# Editing a nanobody against RibT, one side chain at a time

The nanobody covered a largely helical surface of RibT, a riboflavin biosynthesis protein from Bacillaceae. A helical stretch near the target's C-terminus presented aromatic and charged side chains, with another helix, a strand and several loops completing the site.

Target sequence: MLIPYKKEYEKIAMGLLSFMPGEKKVQKIQQTIDHYRASNTWHLYLWRNEDGRFVGVVGVEESDDCVYLRDLTVDPSYRNEGIANKMVKDTEVLWKTELTGTTTTHYFLEHCKEKDKHEKKGES

Starting nanobody: QLQLVESGGGLVQAGGSMRLSCAASRNVDIASWGWHRQAPGKQRELVAKINRYGTYYADSVKGRFTISRDNTKNTVYLQMNSLKVEDTAVYYCAALDGEEFLLYWGQGTQVTVSS

Modelled complex:
Amino acid sequence: MLIPYKKEYEKIAMGLLSFMPGEKKVQKIQQTIDHYRASNTWHLYLWRNEDGRFVGVVGVEESDDCVYLRDLTVDPSYRNEGIANKMVKDTEVLWKTELTGTTTTHYFLEHCKEKDKHEKKGES
Amino acid sequence: QLQLVESGGGLVQAGGSMRLSCAASRNVDIASWGWHRQAPGKQRELVAKINRYGTYYADSVKGRFTISRDNTKNTVYLQMNSLKVEDTAVYYCAALDGEEFLLYWGQGTQVTVSS
């Protein structure tokens, strides 16, 4: 279930964003969260699973004609449960549009679409 | 953590050819490979992409560049032919780990095309 970011979730959101690959300095992660917090057009959501645990993060940027996917990650312990795909789909329902990929995030959106085409029902 | 290592860059004359390689540090299920480039003062752009369903090329390189992969070596290649001065850039490989849903980047390799 998508939960809009709140200041009380900052530590949890920083922890989830730290799972992204590459050099992940606390300062860079803090800058990312600060940008979402200060912006009227950038929106951050956490994914809460059925056990009430926050296991994913999705960030978007609304633009004049589209909504860009900016950030997407899932806690390594919960990967291969289809959570990334669910987060994308529910975000598209929330914004009433398909998400647009950036030069970076289009890989995630393409992979989500390919998994939907080849996934058997009940195996998600 | 997965590491991507690019190689094969350098200096080449316009009209020439060059082949870039990018190898993953361990055997993982790579859902998609991409080559990106960033010229000085420009934003990073997607050049070519390959997954199990096909390939994509930017219009600026279509017909001149070919992406390919060798799954046994966990390696992606970019064959660049008929090189132009405007192809000068740092070239980065990207790999999507389909299981972990993580996008990894290489550190980049410089390609310089002289007239």

All structures and binding effects described here were computed, and none was measured. Residues are numbered sequentially along each chain, without an antibody scheme. Each candidate was built from and compared with the reference, meaning the best design up to that point.

## 1. Leucine 102 to valine

Changing leucine 102 to valine in CDR3 was strongly disfavored by the calculation. Leucine had rested against Pro21 in a target loop, whereas the candidate could not be placed reliably on RibT. The shorter, beta-branched valine may have fitted this spot poorly.

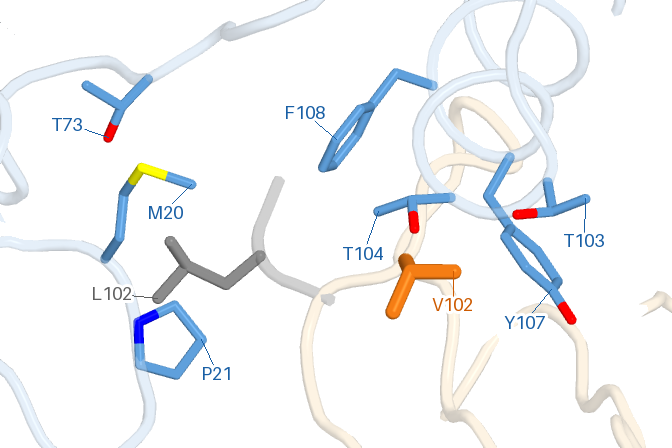
Leucine 102 (gray) to valine (orange), overlaid on the reference pose, with target residues including Met20, Pro21 and Thr104 in blue. Here and below, any dashes link polar atoms that lie close in one sampled model; a bond that most other predictions lack is treated as absent in the text.

## 2. Phenylalanine 101 to tryptophan

The calculation favored phenylalanine 101 to tryptophan in CDR3, and this candidate became the reference. Tryptophan kept phenylalanine's contacts with target Leu72, Ala84, Phe108, His111 and Cys112 and also reached Lys115. The larger ring probably filled this mostly nonpolar pocket better, although binder Tyr53 stopped packing against target His118.

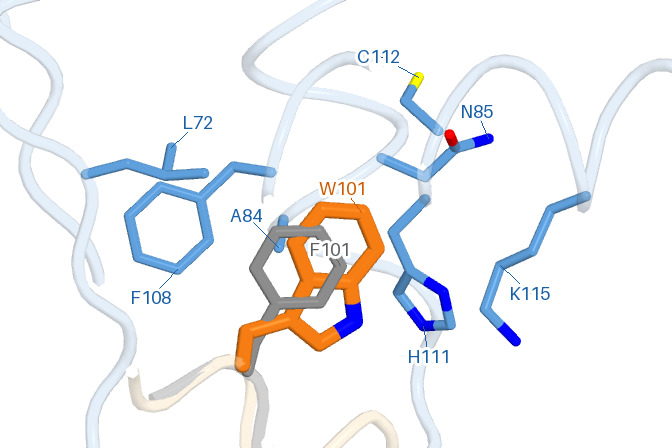
Phenylalanine 101 to tryptophan among target Leu72, Ala84, Phe108, His111, Cys112 and Lys115.

## 3. Arginine 52 to isoleucine

Arginine 52 to isoleucine, in CDR2, was heavily disfavored. Arginine had no persistent target contact, and isoleucine only grazed target Glu114. Elsewhere, binder His36 and Ala94 lost their packing against target Tyr107, so the cost may have been indirect.

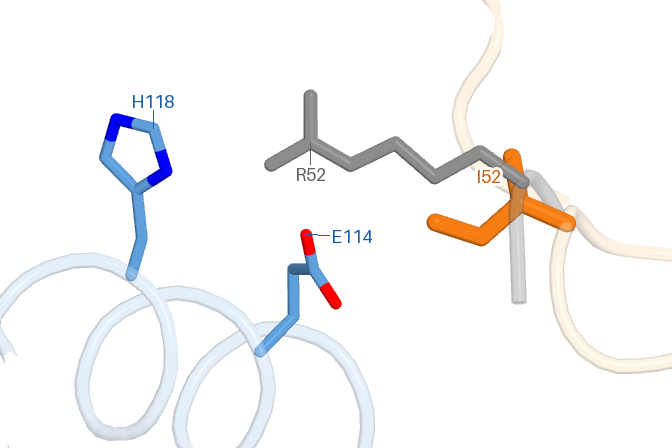
Arginine 52 to isoleucine, with target Glu114 and His118.

## 4. Leucine 102 to glycine

The calculation disfavored leucine 102 to glycine. Removing this CDR3 side chain gave up the contact with target Pro21 and supplied nothing lasting in its place. Glycine's flexibility may also have loosened the loop.

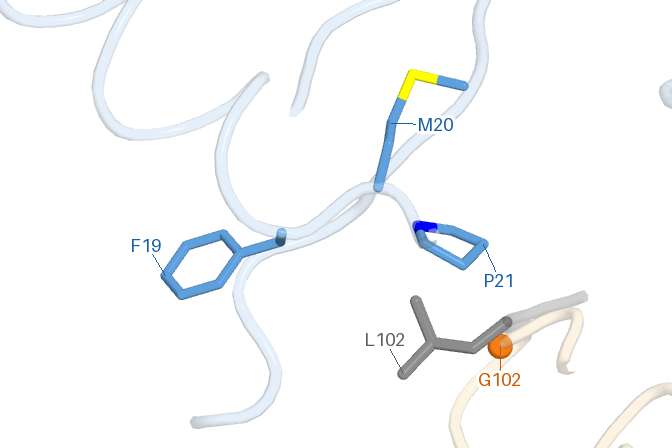
Leucine 102 to glycine near target Phe19, Met20 and Pro21.

## 5. Tryptophan 101 to aspartate

Tryptophan 101 to aspartate was disfavored by a wide margin. Aspartate formed a salt bridge with target Lys115, but of tryptophan's packing partners it retained only Ala84. Binder Asn51, Ala94 and Leu102 also lost contacts with target Glu110, Tyr107 and Pro21, respectively. An ion pair apparently could not replace a large ring in nonpolar surroundings.

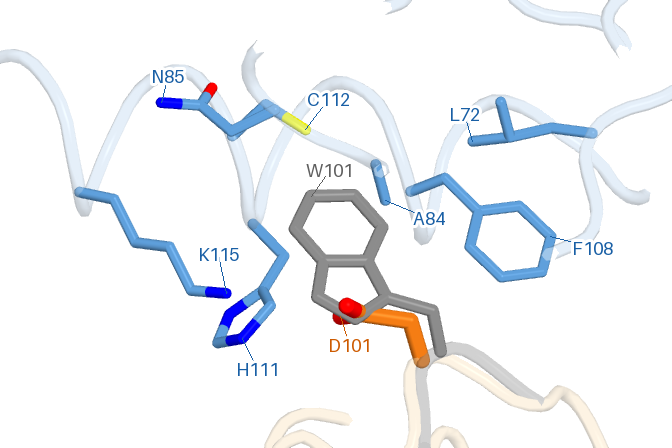
Tryptophan 101 to aspartate, with target Leu72, Ala84, Phe108 and Lys115.

## 6. Glycine 98 to tyrosine

In CDR3, glycine 98 to tyrosine was disfavored. The backbone hydrogen bond to target His111 survived, and the new ring lay against His111 and Lys115, but binder His36 no longer packed against target Tyr107. The added bulk may have shifted the fit, or the loop may have needed glycine's backbone freedom.

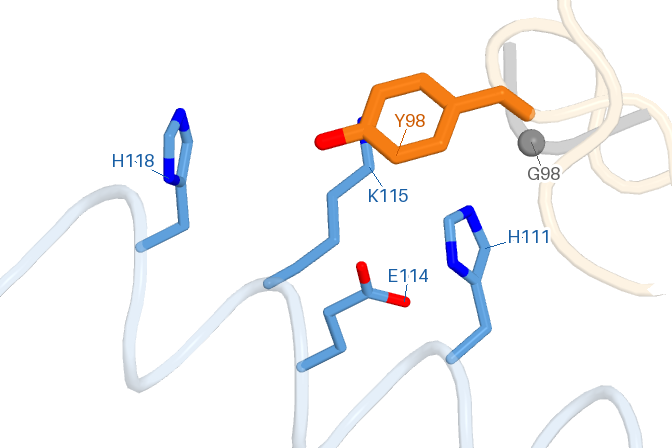
Glycine 98 to tyrosine beside target His111, Glu114, Lys115 and His118.

## 7. Arginine 52 to tyrosine

The candidate carrying arginine 52 to tyrosine was disfavored by the calculation. Neither side chain touched the target consistently, and binder framework residue Leu46 even gained a contact with target His106. The contacts did not explain this result.

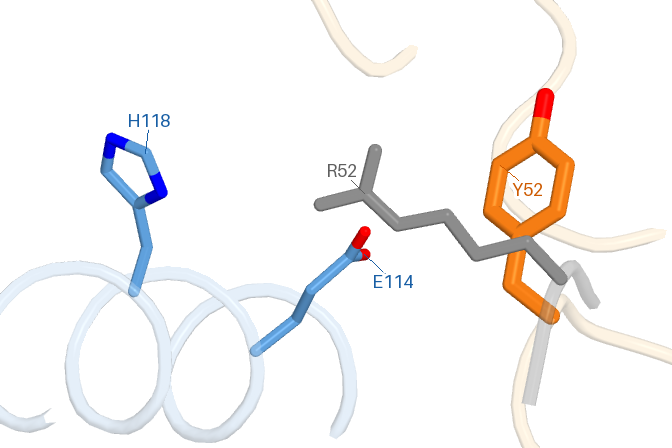
Arginine 52 to tyrosine, with target Glu114 and His118.

## 8. Serine 32 to tyrosine

Serine 32 to tyrosine, in CDR1, was favored and joined Trp101 in the reference. Serine had touched only target Tyr107, while tyrosine spanned Tyr107, Glu110 and His111 along one helix face. Binder Tyr53 regained its packing against target His118. The broader coverage plausibly outweighed the loss of the hydrogen bond from binder Asn51 to target Glu110.

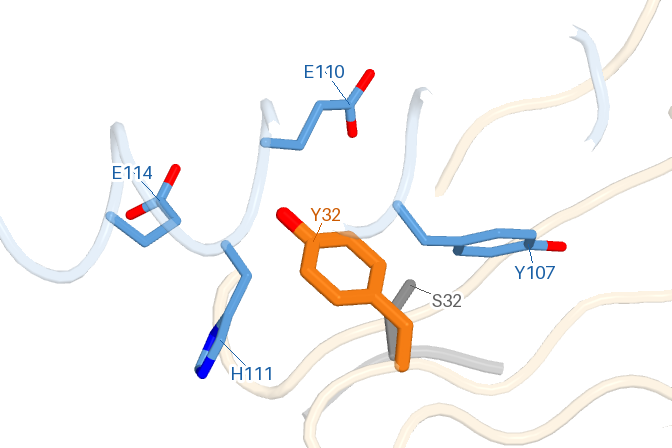
Serine 32 to tyrosine alongside target Tyr107, Glu110, His111 and Glu114.

## 9. Tryptophan 101 to phenylalanine

Reverting tryptophan 101 to phenylalanine was disfavored. The smaller ring lost target Leu72 and Asn85, both of which tryptophan reached in this reference. Binder Tyr32 gained a hydrogen bond to target Glu110, while binder Ala94 came away from target Tyr107. The result again suggested that the pocket suited the larger ring.

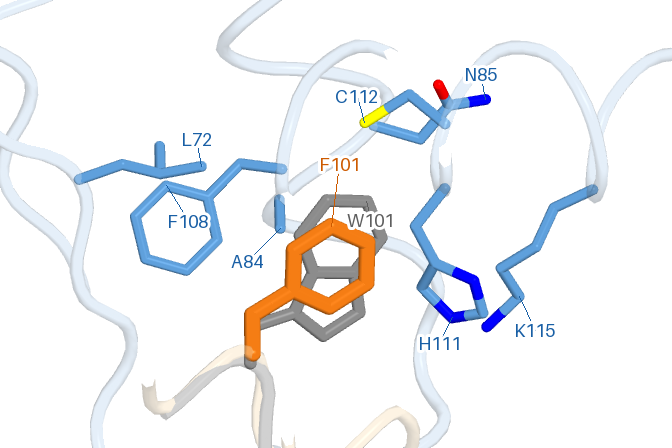
Tryptophan 101 to phenylalanine among target Leu72, Ala84, Asn85, Phe108 and His111.

## 10. Leucine 96 to arginine

The calculation strongly disfavored leucine 96 to arginine in CDR3. Leucine had nestled against the rings of target Tyr107, Phe108 and His111, and with arginine no dependable binding arrangement emerged. Burying a long, charged side chain in that aromatic cluster was the likely problem.

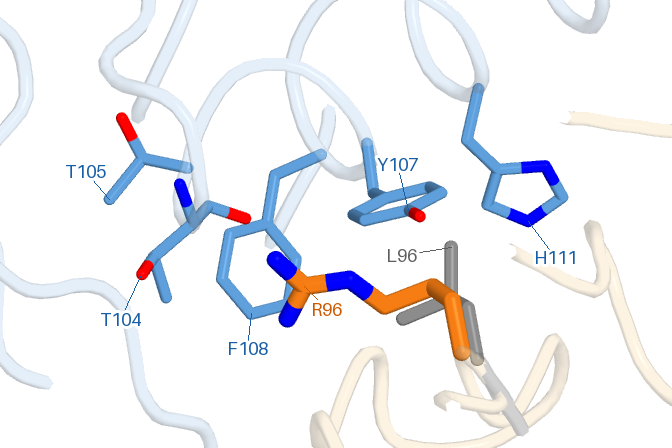
Leucine 96 to arginine, superimposed on the reference pose, with target Tyr107, Phe108 and His111.

## 11. Tyrosine 104 to isoleucine

At the end of CDR3, tyrosine 104 to isoleucine was sharply disfavored. Both residues touched target Pro21, so the contacts alone left the drop unexplained. Aromatic rings often stack well against proline, which a branched aliphatic side chain may have failed to imitate.

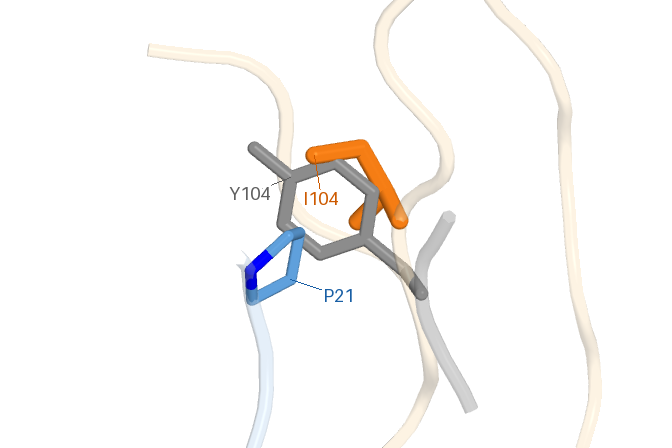
Tyrosine 104 to isoleucine next to target Pro21.

## 12. Lysine 49 to isoleucine

Lysine 49 to isoleucine, in CDR2, came out strongly disfavored. Lysine had lain against target His106 and Tyr107, hydrogen-bonded to His106 and formed a salt bridge with Glu110. The candidate's placement was uncertain, probably because isoleucine could supply neither polar interaction.

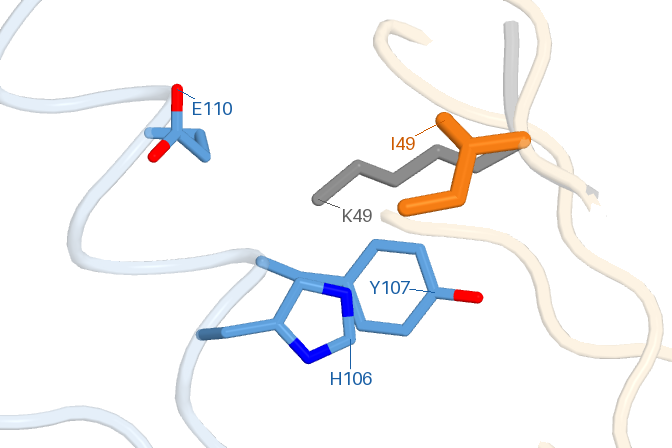
Lysine 49 to isoleucine, with target His106, Tyr107 and Glu110.

## 13. Tyrosine 53 to histidine

The calculation was essentially indifferent to tyrosine 53 to histidine in CDR2, so tyrosine stayed. It had contacted target Glu114 and His118, with a hydrogen bond to the latter. Histidine hydrogen-bonded to Glu114 instead, and binder Ala31 lost its packing against target His111. These changes may have roughly cancelled.

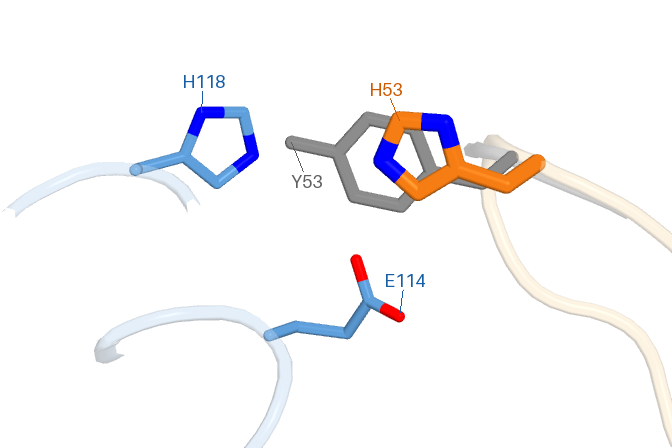
Tyrosine 53 to histidine near target Glu114 and His118.

## 14. Alanine 31 to arginine

Alanine 31 to arginine, in CDR1, was heavily disfavored. Alanine had sat against target His111, whereas the much longer arginine scarcely brushed it. A small side chain seemed better suited to this close approach.

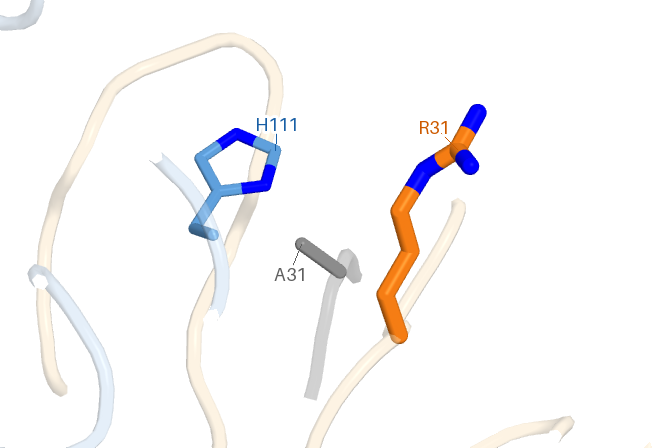
Alanine 31 to arginine beside target His111.

## 15. Glutamate 100 to leucine

Glutamate 100 to leucine, in CDR3, was favored by the calculation and carried forward with Tyr32 and Trp101. Glutamate had packed against target Arg79 and formed a salt bridge with it. Leucine gave up the bridge, kept the packing and added target Pro76. Exposed salt bridges often contribute little because water competes for both charges, so nonpolar contact with this loop may have been worth more.

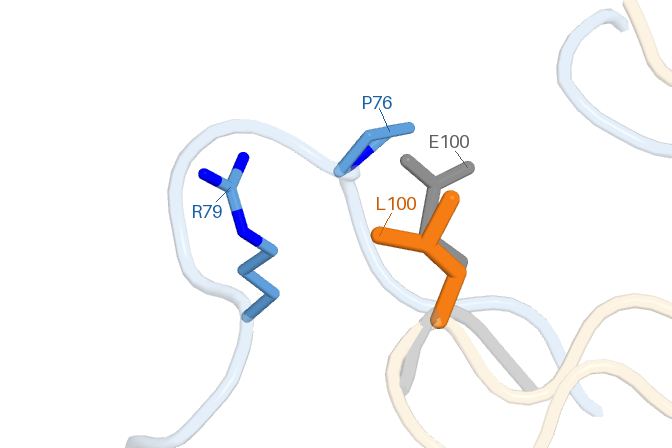
Glutamate 100 to leucine, with target Pro76 and Arg79.

## 16. Tyrosine 53 to lysine

Tyrosine 53 to lysine was neither clearly favored nor disfavored, and the reference stood. Tyrosine, which in this reference packed only against target Glu114, gave way to a salt bridge with the same residue. The position appeared to accept several ways of engaging that glutamate.

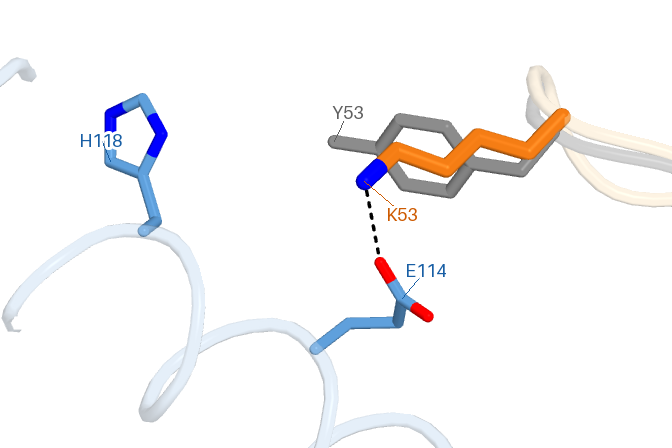
Tyrosine 53 to lysine near target Glu114 and His118.

## 17. Glycine 34 to aspartate

The calculation disfavored glycine 34 to aspartate, in CDR1, by a large margin. Glycine had only skimmed target Tyr107, and the candidate yielded no trustworthy model of the complex. There was probably little room for a charged side chain beside that ring.

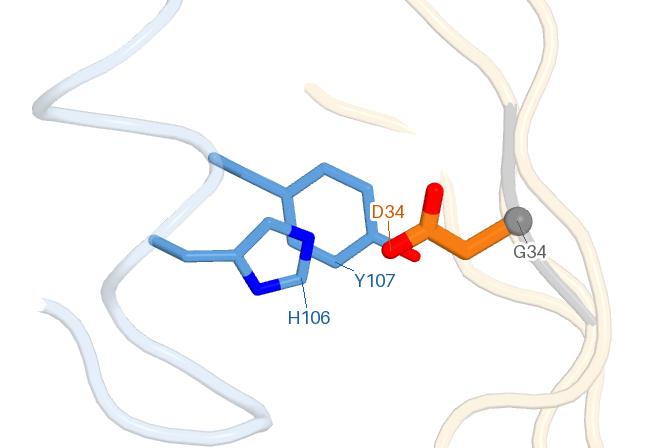
Glycine 34 to aspartate, overlaid on the reference pose, with target His106 and Tyr107.

## The resulting design

The best design overall was candidate 15, which combined serine 32 to tyrosine, glutamate 100 to leucine and phenylalanine 101 to tryptophan. It was strongly favored over the starting nanobody, and its interface was predicted with confidence.

Final nanobody: QLQLVESGGGLVQAGGSMRLSCAASRNVDIAYWGWHRQAPGKQRELVAKINRYGTYYADSVKGRFTISRDNTKNTVYLQMNSLKVEDTAVYYCAALDGELWLLYWGQGTQVTVSS

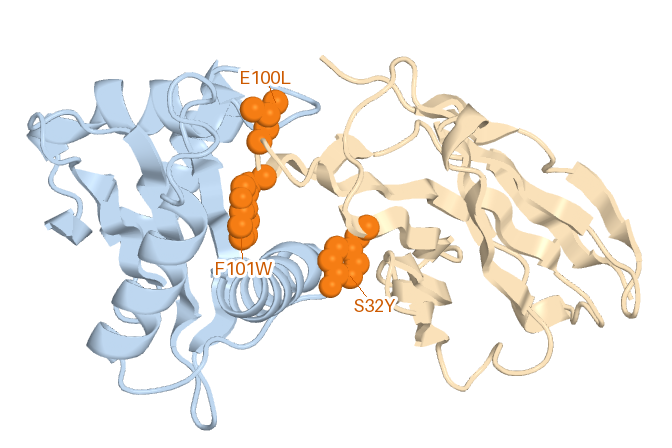
The whole final complex, with RibT in pale blue, the nanobody in pale orange and its edited Tyr32, Leu100 and Trp101 side chains as orange spheres.

## What RibT wants from a binder

The predictions favored broad nonpolar and aromatic coverage around target Tyr107, Phe108 and His111. On the binder, that meant tryptophan at 101 in the pocket reaching to target Leu72, tyrosine at 32 along the helix and leucine at 96 against the aromatic cluster. Binder His36, Ala94 and Leu103 also contacted this cluster, although no edit tested them.

At the target's loops, the preferred binder residues were Leu100 against Pro76 and Arg79, and Leu102 and Tyr104 against Pro21. The value of charge depended on location: binder Lys49, paired with target Glu110, appeared important, whereas the salt bridge at binder position 100 was dispensable. Position 53 tolerated tyrosine, histidine or lysine.

The predictions argued against putting aspartate at binder position 101 or arginine at 96, shrinking 101 or 102, and removing the ring at 104. They also favored leaving Ala31, Gly34 and Gly98 small, and keeping Arg52 even though it had no consistent partner on the target.